Designing a minibinder against a sigma-70 region 2 domain

The surface our binder covers is a largely helical face with aromatic side chains in the middle and charged ones around the edges. It belongs to the target, an RNA polymerase sigma-70 region 2 domain-containing protein from Mycoplasmatota. The binder has 70 residues in three helices.

Target sequence: MKTEKELVNQLYTHNQEAFREIYAKYYKLVFSKINEISKDAETSKDLTQDTFIKMWTNIHTLEYNSNFKAWLMTIAKNTALDFVKTKKDVELMEEFQLDSAKFDEKIMLEYQIDLKSILNETEYMVIGLTTAFGMKRREVAEYMGKPLGTVLRVYSEAIKKIKAFYEHPTE

Starting binder sequence: MSPQIQEIEKLLRKIERKLRAGAMSRREGEAALDFAEFLINEAERDGQDPEDVREARRRLERLREMLAAQ

Co-folded model of the target and the binder:
């Protein structure tokens, strides 16, 4: 039987059988840790997949002889916390749509989001109109004089940039 | 289609969306597709429908080609 250290050494070369043994050993523990944070089983399945993908992506950064279990569980915890933080921030942005004629920059500063630094002008406007002013994307398209498909694409790109910012909050 | 195959197809669609959006580095994409391949291999080992496994592998290969073209 291979030790965990031997299996981890084989992960450095992307050995599929070593990965299978690690996945089988840790799947339930990773899922349990994530589910404690996300509190939604379907979300936890997705985040567990993300955790193992991040593990595989970043195995080359793990120092030889490091505590693999602790490292993996840190990835799991951070993956779940980042998801919950991103979801909360999006919900908060949507809550500002009702009675505001413009973005409430005070709330954005509280969360330390500088949307002007990560979004272009069109993305910034689309996000503001949908989240701060409560406009549906069809209404945004009409207001801005743009095709709906353009607004949907711009909205999707803006959300992607915001989520990427949250996934690396300390780096 | 079994739940196992359904989860693999969901993952492949997620990877495709991220690749089309430019939201994955090459390293991230390679790891994600290697993980999808691992899940497909597990489905085959578990005796899932061979036709479903072959379709998942064809989609995986198409996504590998898409990543390589970036």

Every structure here is computed, and the effect of each mutation is inferred from a predicted interface, with nothing measured. Each trial alters the best design so far, the incumbent, and is compared with it. Mutations always refer to the binder.

Trial 1. True or false: L11Y/K14R/F35Y/F38Q changes predicted binding very little? Result: False; it deteriorates sharply. The model cannot place the variant reliably, so we reason from the old contacts. In helix 1, binder Leu11 grazes target Gln49 and Ile53, and binder Lys14 pairs with target Asp50. In helix 2, binder Phe35 and Phe38 share target Phe19 and Tyr23. Polar glutamine may be a poor substitute in that aromatic cluster, but four simultaneous mutations leave the cause open.

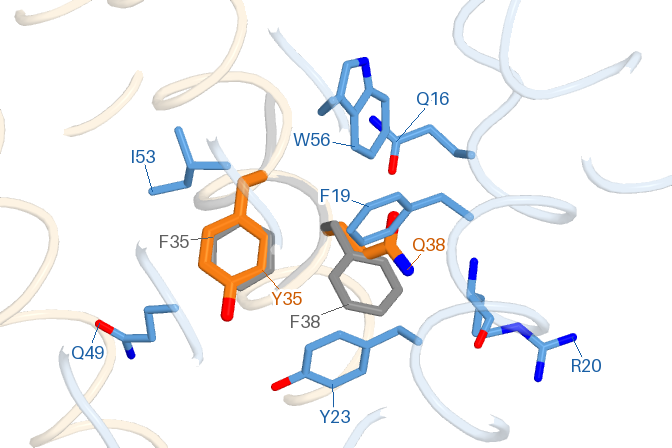
F35Y/F38Q overlaid on the incumbent's pose near target Phe19, Arg20 and Tyr23, with old side chains gray, new ones orange and target residues blue. In every panel, a dashed line is a polar contact in that particular model; the text follows the consensus of the predictions, so the two can differ.

Trial 2. Does E28D/F35Y/E42D improve predicted binding? Result: No, it is a large regression, with no dependable pose. In the incumbent, binder Glu28 only brushes target Thr57, whereas binder Glu42 forms a salt bridge with target Arg20. Aspartate keeps the charge but is one carbon shorter and may not reach. F35Y appears again, though in company, so we cannot yet judge it.

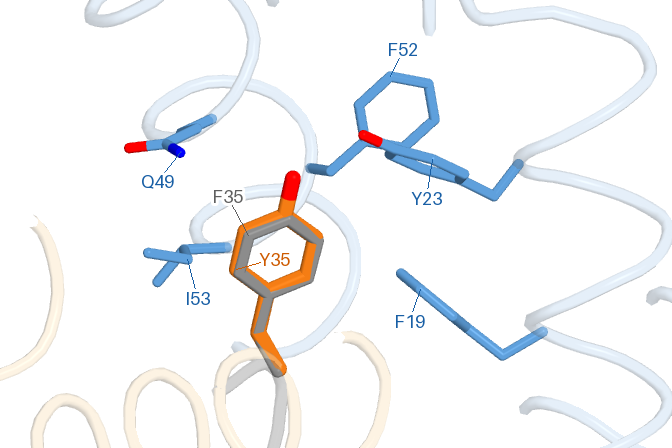
F35Y overlaid on the incumbent's pose among target Phe19, Tyr23, Gln49, Phe52 and Ile53.

Trial 3. Can you say whether E7L/L11S raises predicted binding? Result: It doesn't; it lowers it greatly, and the placement becomes uncertain. Binder Glu7 sits near target Glu42 and Asp46, so removing its charge ought to ease repulsion. Perhaps small, polar serine loses packing that Leu11 provides within the binder, but the light target contacts of Leu11 do not explain the loss.

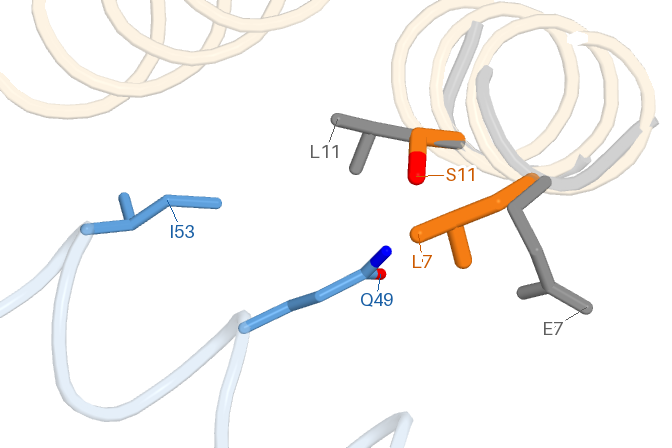
E7L/L11S overlaid on the incumbent's pose beside target Gln49 and Ile53.

Trial 4. True or false: E28R/F35Q leaves predicted binding about the same? Result: False; it falls steeply, and no trustworthy complex emerges. Binder Phe35 lies against target Phe19, Tyr23, Gln49 and Ile53, a mostly nonpolar bed that glutamine would fill poorly. That seems a likelier cause than the charge reversal at peripheral position 28, although the two are not separated.

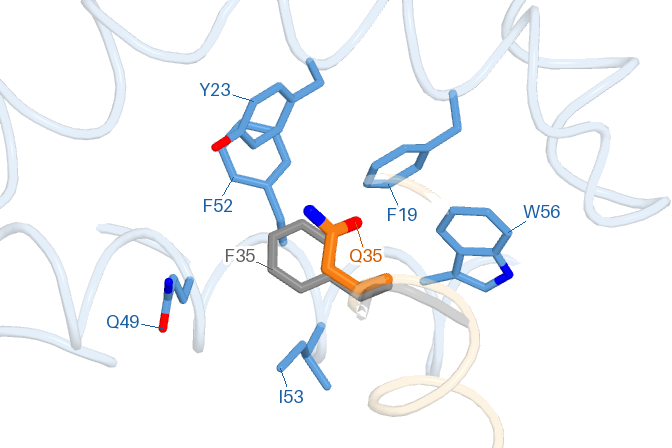
F35Q overlaid on the incumbent's pose near target Phe19, Tyr23 and Ile53.

Trial 5. Is L19I/E30R/F35Y an improvement in predicted binding? Result: Yes, and it becomes the incumbent. Binder Tyr35 keeps the phenylalanine's partners and also reaches target Phe52. Binder Arg30 rests against target His14, where the glutamate had no lasting contact, and binder Phe38 gains a backbone hydrogen bond with target Gln16. Position 19 stays off the interface. The broader footprint may explain the gain, though no one mutation can claim it. Since tyrosine is tolerated here, suspicion in trials 1 and 2 shifts toward its companions.

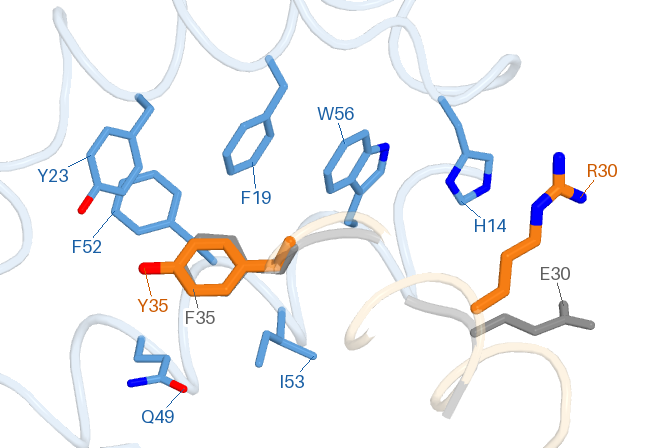
F35Y/E30R with target His14, Phe19, Tyr23, Phe52 and Ile53.

Trial 6. Would you say E28S/R30M/E42R raises predicted binding? Result: It doesn't; it lowers it drastically, leaving the pose unresolved. E42R replaces the salt-bridge partner of target Arg20 with another positive charge, a plausible source of repulsion. The variant also changes the arginine beside target His14 and the glutamate skimming target Ile53 and Thr57, so the blame may be shared.

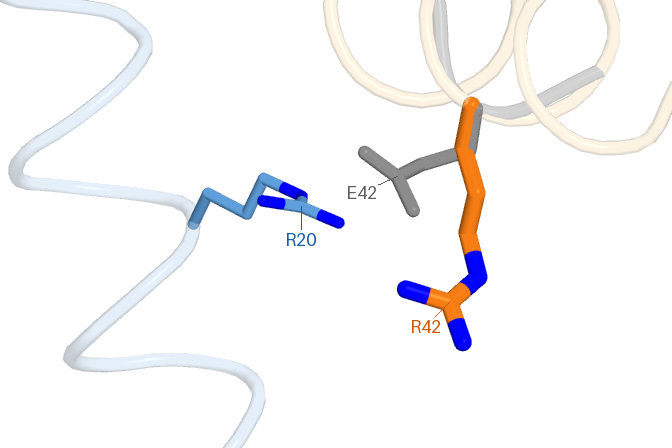
E42R overlaid on the incumbent's pose beside target Arg20.

Trial 7. True or false: Q6M/A32S makes little difference to predicted binding? Result: False; it improves, and both mutations are carried forward. Binder position 6, in helix 1, has no persistent target contact before or after. Binder Ser32, in helix 2, touches target Ile53 more lightly than the alanine did. These contacts do not account for the gain.

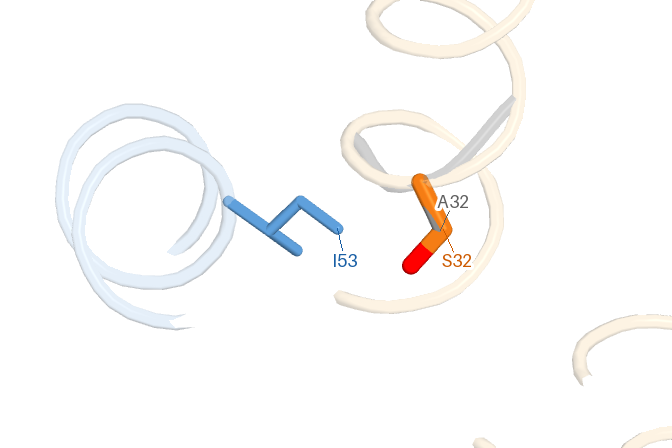
A32S beside target Ile53, with the old binder overlaid on the new pose.

Trial 8. Does D34N/F38W/R45W make a better predicted binder? Result: No, a far worse one, which the model cannot position reliably. All three sites are busy in the incumbent. Binder Asp34 hydrogen-bonds to target His14 and leans on Trp56. Binder Phe38 fits against target Phe19, Arg20 and Tyr23, and binder Arg45 pairs with target Glu17. Removing two charges and adding two bulky rings could disturb both the polar pairings and the fit.

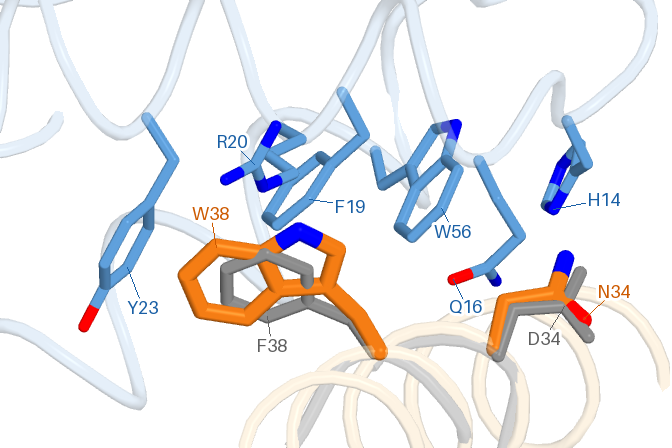
D34N/F38W overlaid on the incumbent's pose near target His14, Gln16, Phe19, Arg20 and Trp56.

Trial 9. Can you tell whether G22N/E28N/A31L/F38I raises predicted binding? Result: It doesn't; binding drops heavily and the pose is in doubt. Binder Gly22 lies in a loop off the interface, and Glu28 is marginal. Binder Ala31, however, nestles against target Trp56 and Thr57, where leucine may not fit. Branched isoleucine also lacks the flat face that binder Phe38 offers target Phe19 and Tyr23.

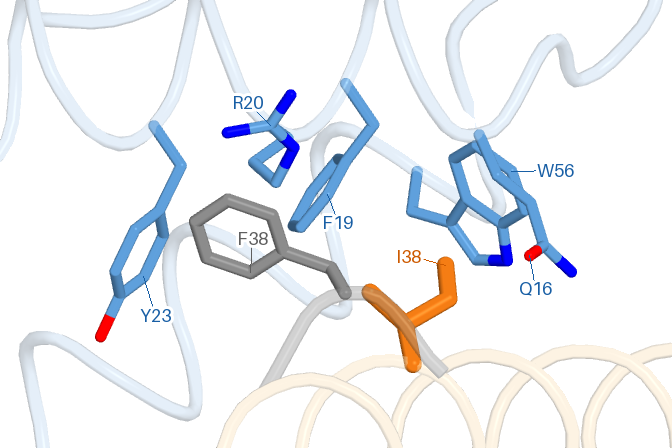
F38I with target Gln16, Phe19, Arg20, Tyr23 and Trp56.

Trial 10. True or false: A23F/E28Q/Y35W/E37K hardly affects predicted binding? Result: False; it worsens greatly, with no credible placement. Binder Ala23, in the loop, and Glu28 offer the target little. Tryptophan may be too large for the site binder Tyr35 occupies, and E37K reverses a charge lying against target Gln16. We cannot tell which matters more.

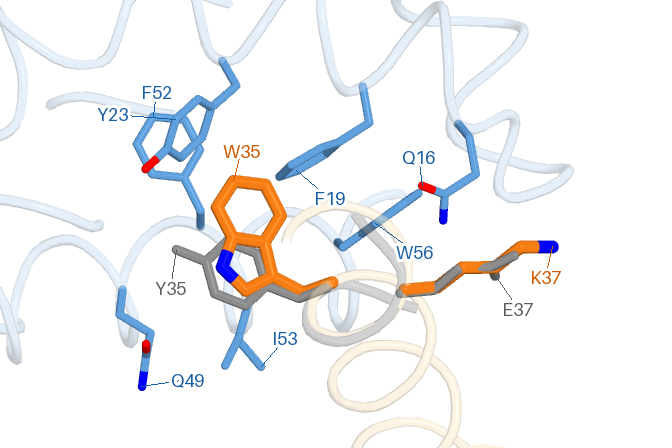
Y35W/E37K overlaid on the incumbent's pose near target Gln16, Phe19, Tyr23 and Ile53.

Trial 11. Does K14F/E42Y represent a gain in predicted binding? Result: No, a severe regression, and the model settles on no firm pose. Aromatic rings replace the charges in two salt bridges, binder Lys14 with target Asp50 and binder Glu42 with target Arg20. The target's charged rim probably needs complementary partners more than it needs extra bulk.

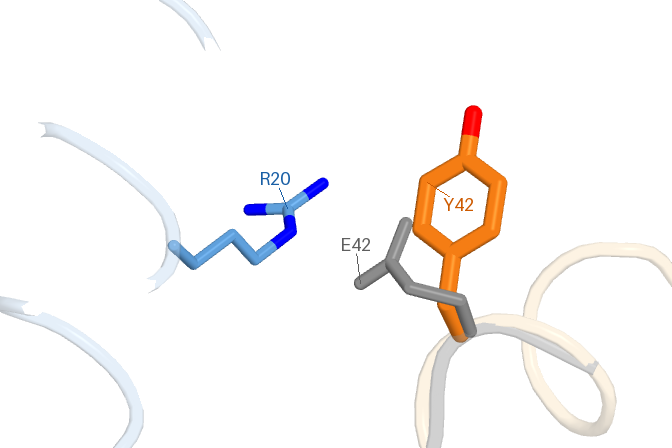
E42Y overlaid on the incumbent's pose beside target Arg20.

Trial 12. Would you expect R30Q/A31G/S32A/E61A to raise predicted binding? Result: It doesn't; it lowers it considerably. This time we have a pose to inspect. Binder Gln30 loses touch with target His14, as does binder Asp34, which gains a hydrogen bond to target Trp56. Binder Gly31 only grazes target Trp56 and Thr57, and binder Arg27 loses its hydrogen bond to target His60. Restored Ala32 sits against target Ile53 again, while position 61 in helix 3 stays clear. The loosened contacts, and glycine's tendency to destabilize helices, may explain the decline.

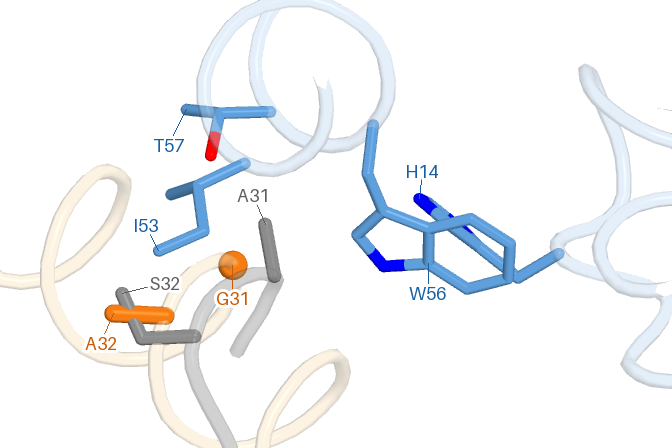
A31G/S32A with target His14, Ile53, Trp56 and Thr57.

Trial 13. True or false: L39Q/D52E/R58A/R59Y changes predicted binding very little? Result: False; it improves, giving a new incumbent. Binder position 39 trades a faint contact with target Gln49 for one with Tyr23, and the three helix 3 sites remain off the interface. Binder Tyr35 picks up target Phe52 again, but binder Asn41 loses a hydrogen bond to target Gln16, and binder Glu7 nears the like-charged target Asp46. These mixed shifts offer no clear explanation.

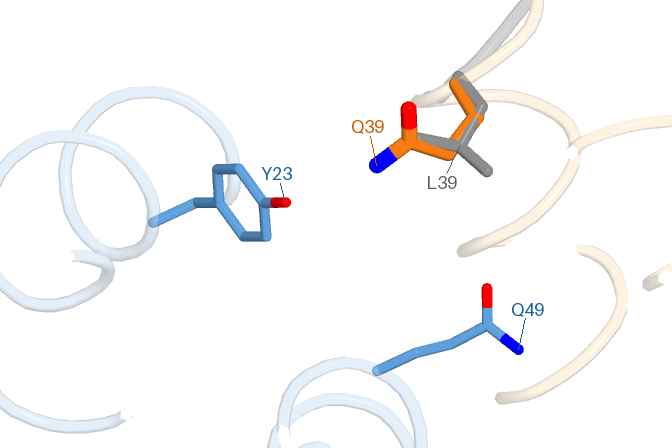
L39Q with target Tyr23 and Gln49.

Trial 14. Does Y35F/R45Q improve predicted binding? Result: No, it is a large step back. Binder Phe35 loses target Phe52 while gaining Trp56. Binder Gln45 gives up the salt bridge with target Glu17 and scarcely reaches Arg20, and binder Glu37 and Phe38 both lose their contacts with target Gln16. The arginine's pairing may be worth its closeness to positive target Arg20, but the missing tyrosine hydroxyl could matter too.

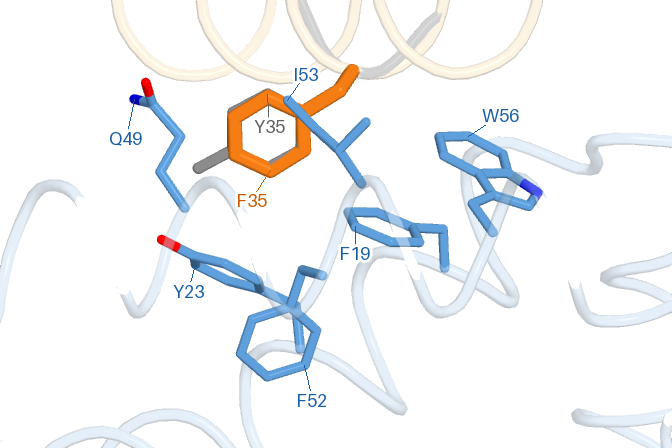
Y35F among target Phe19, Tyr23, Phe52, Ile53 and Trp56, with the old binder overlaid on the new pose.

Trial 15. Can you say whether E51G/L67F raises predicted binding? Result: It does, and both mutations are kept. Neither helix 3 position makes a lasting target contact before or after. Elsewhere, binder Glu42 settles against target Arg20, and binder Arg27 leaves target Thr57. An indirect effect on the binder's fold is possible, but the contacts do not establish one.

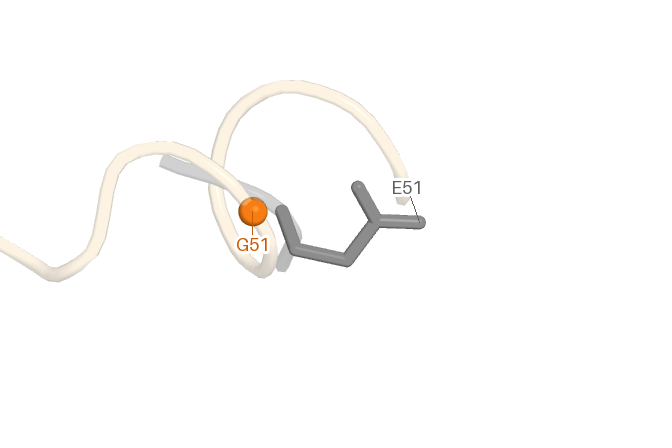
E51G, with no target residue near enough to be drawn.

Trial 16. True or false: A31Y/Y35R leaves predicted binding nearly unchanged? Result: False; it deteriorates badly, and no reliable pose remains. Tyrosine probably crowds the space that binder Ala31 fills against target Trp56 and Thr57. Arginine at binder position 35 would put a charge among target Phe19, Phe52 and Ile53. Either could be enough.

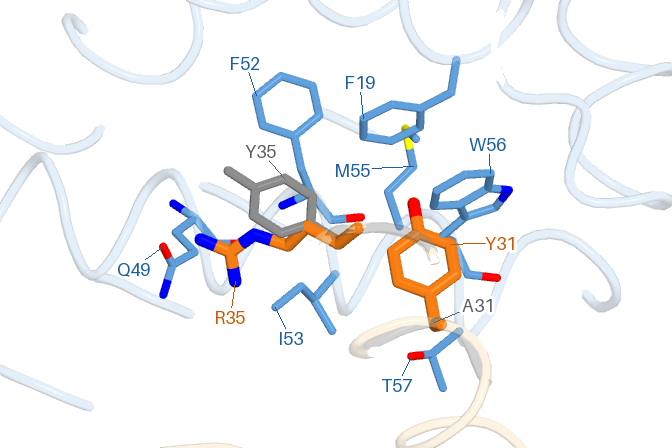
A31Y/Y35R overlaid on the incumbent's pose near target Phe19, Phe52, Ile53, Trp56 and Thr57.

The best design overall comes from trial 15 and carries Q6M/L19I/E30R/A32S/F35Y/L39Q/E51G/D52E/R58A/R59Y/L67F. Its predicted binding is far better than that of the starting design, and its interface is modelled with confidence.

Final binder sequence: MSPQIMEIEKLLRKIERKIRAGAMSRREGRASLDYAEFQINEAERDGQDPGEVREARAYLERLREMFAAQ

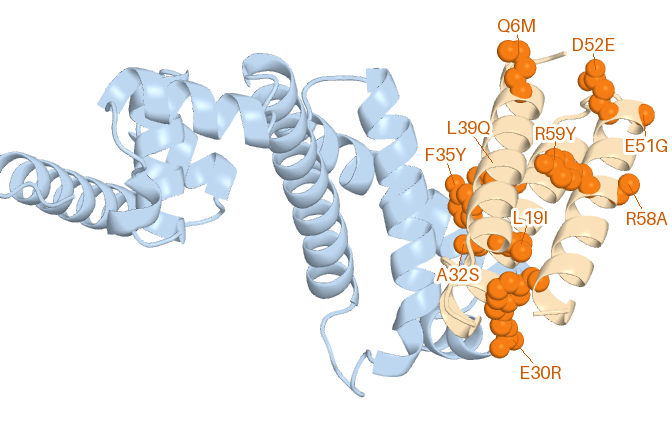
The final complex, with the target pale blue, the binder pale orange and side chains that differ from the start as orange spheres.

What, then, does this target want? With the caution that no mutation is tested alone, the predictions favor an interface carried by binder helix 2. At its center are Tyr35, against target Phe19, Tyr23, Gln49, Phe52 and Ile53, and Phe38, against target Phe19, Arg20 and Tyr23. Beside them, small Ala31 fits against target Trp56 and Thr57.

Around that core, the predictions favor matched charges: binder Lys10 with target Asp46, Lys14 with Asp50, Glu42 with Arg20, and Arg45 with Glu17. Binder Arg30 and Asp34 hold target His14. In the final model, binder Arg27 hydrogen-bonds to target His60, and binder Gln39 to target Tyr23.

The predictions argue against glutamine, arginine or tryptophan at binder position 35, against replacing Phe38, against bulk or glycine at position 31, and against shortening, removing or reversing the charged side chain at position 42.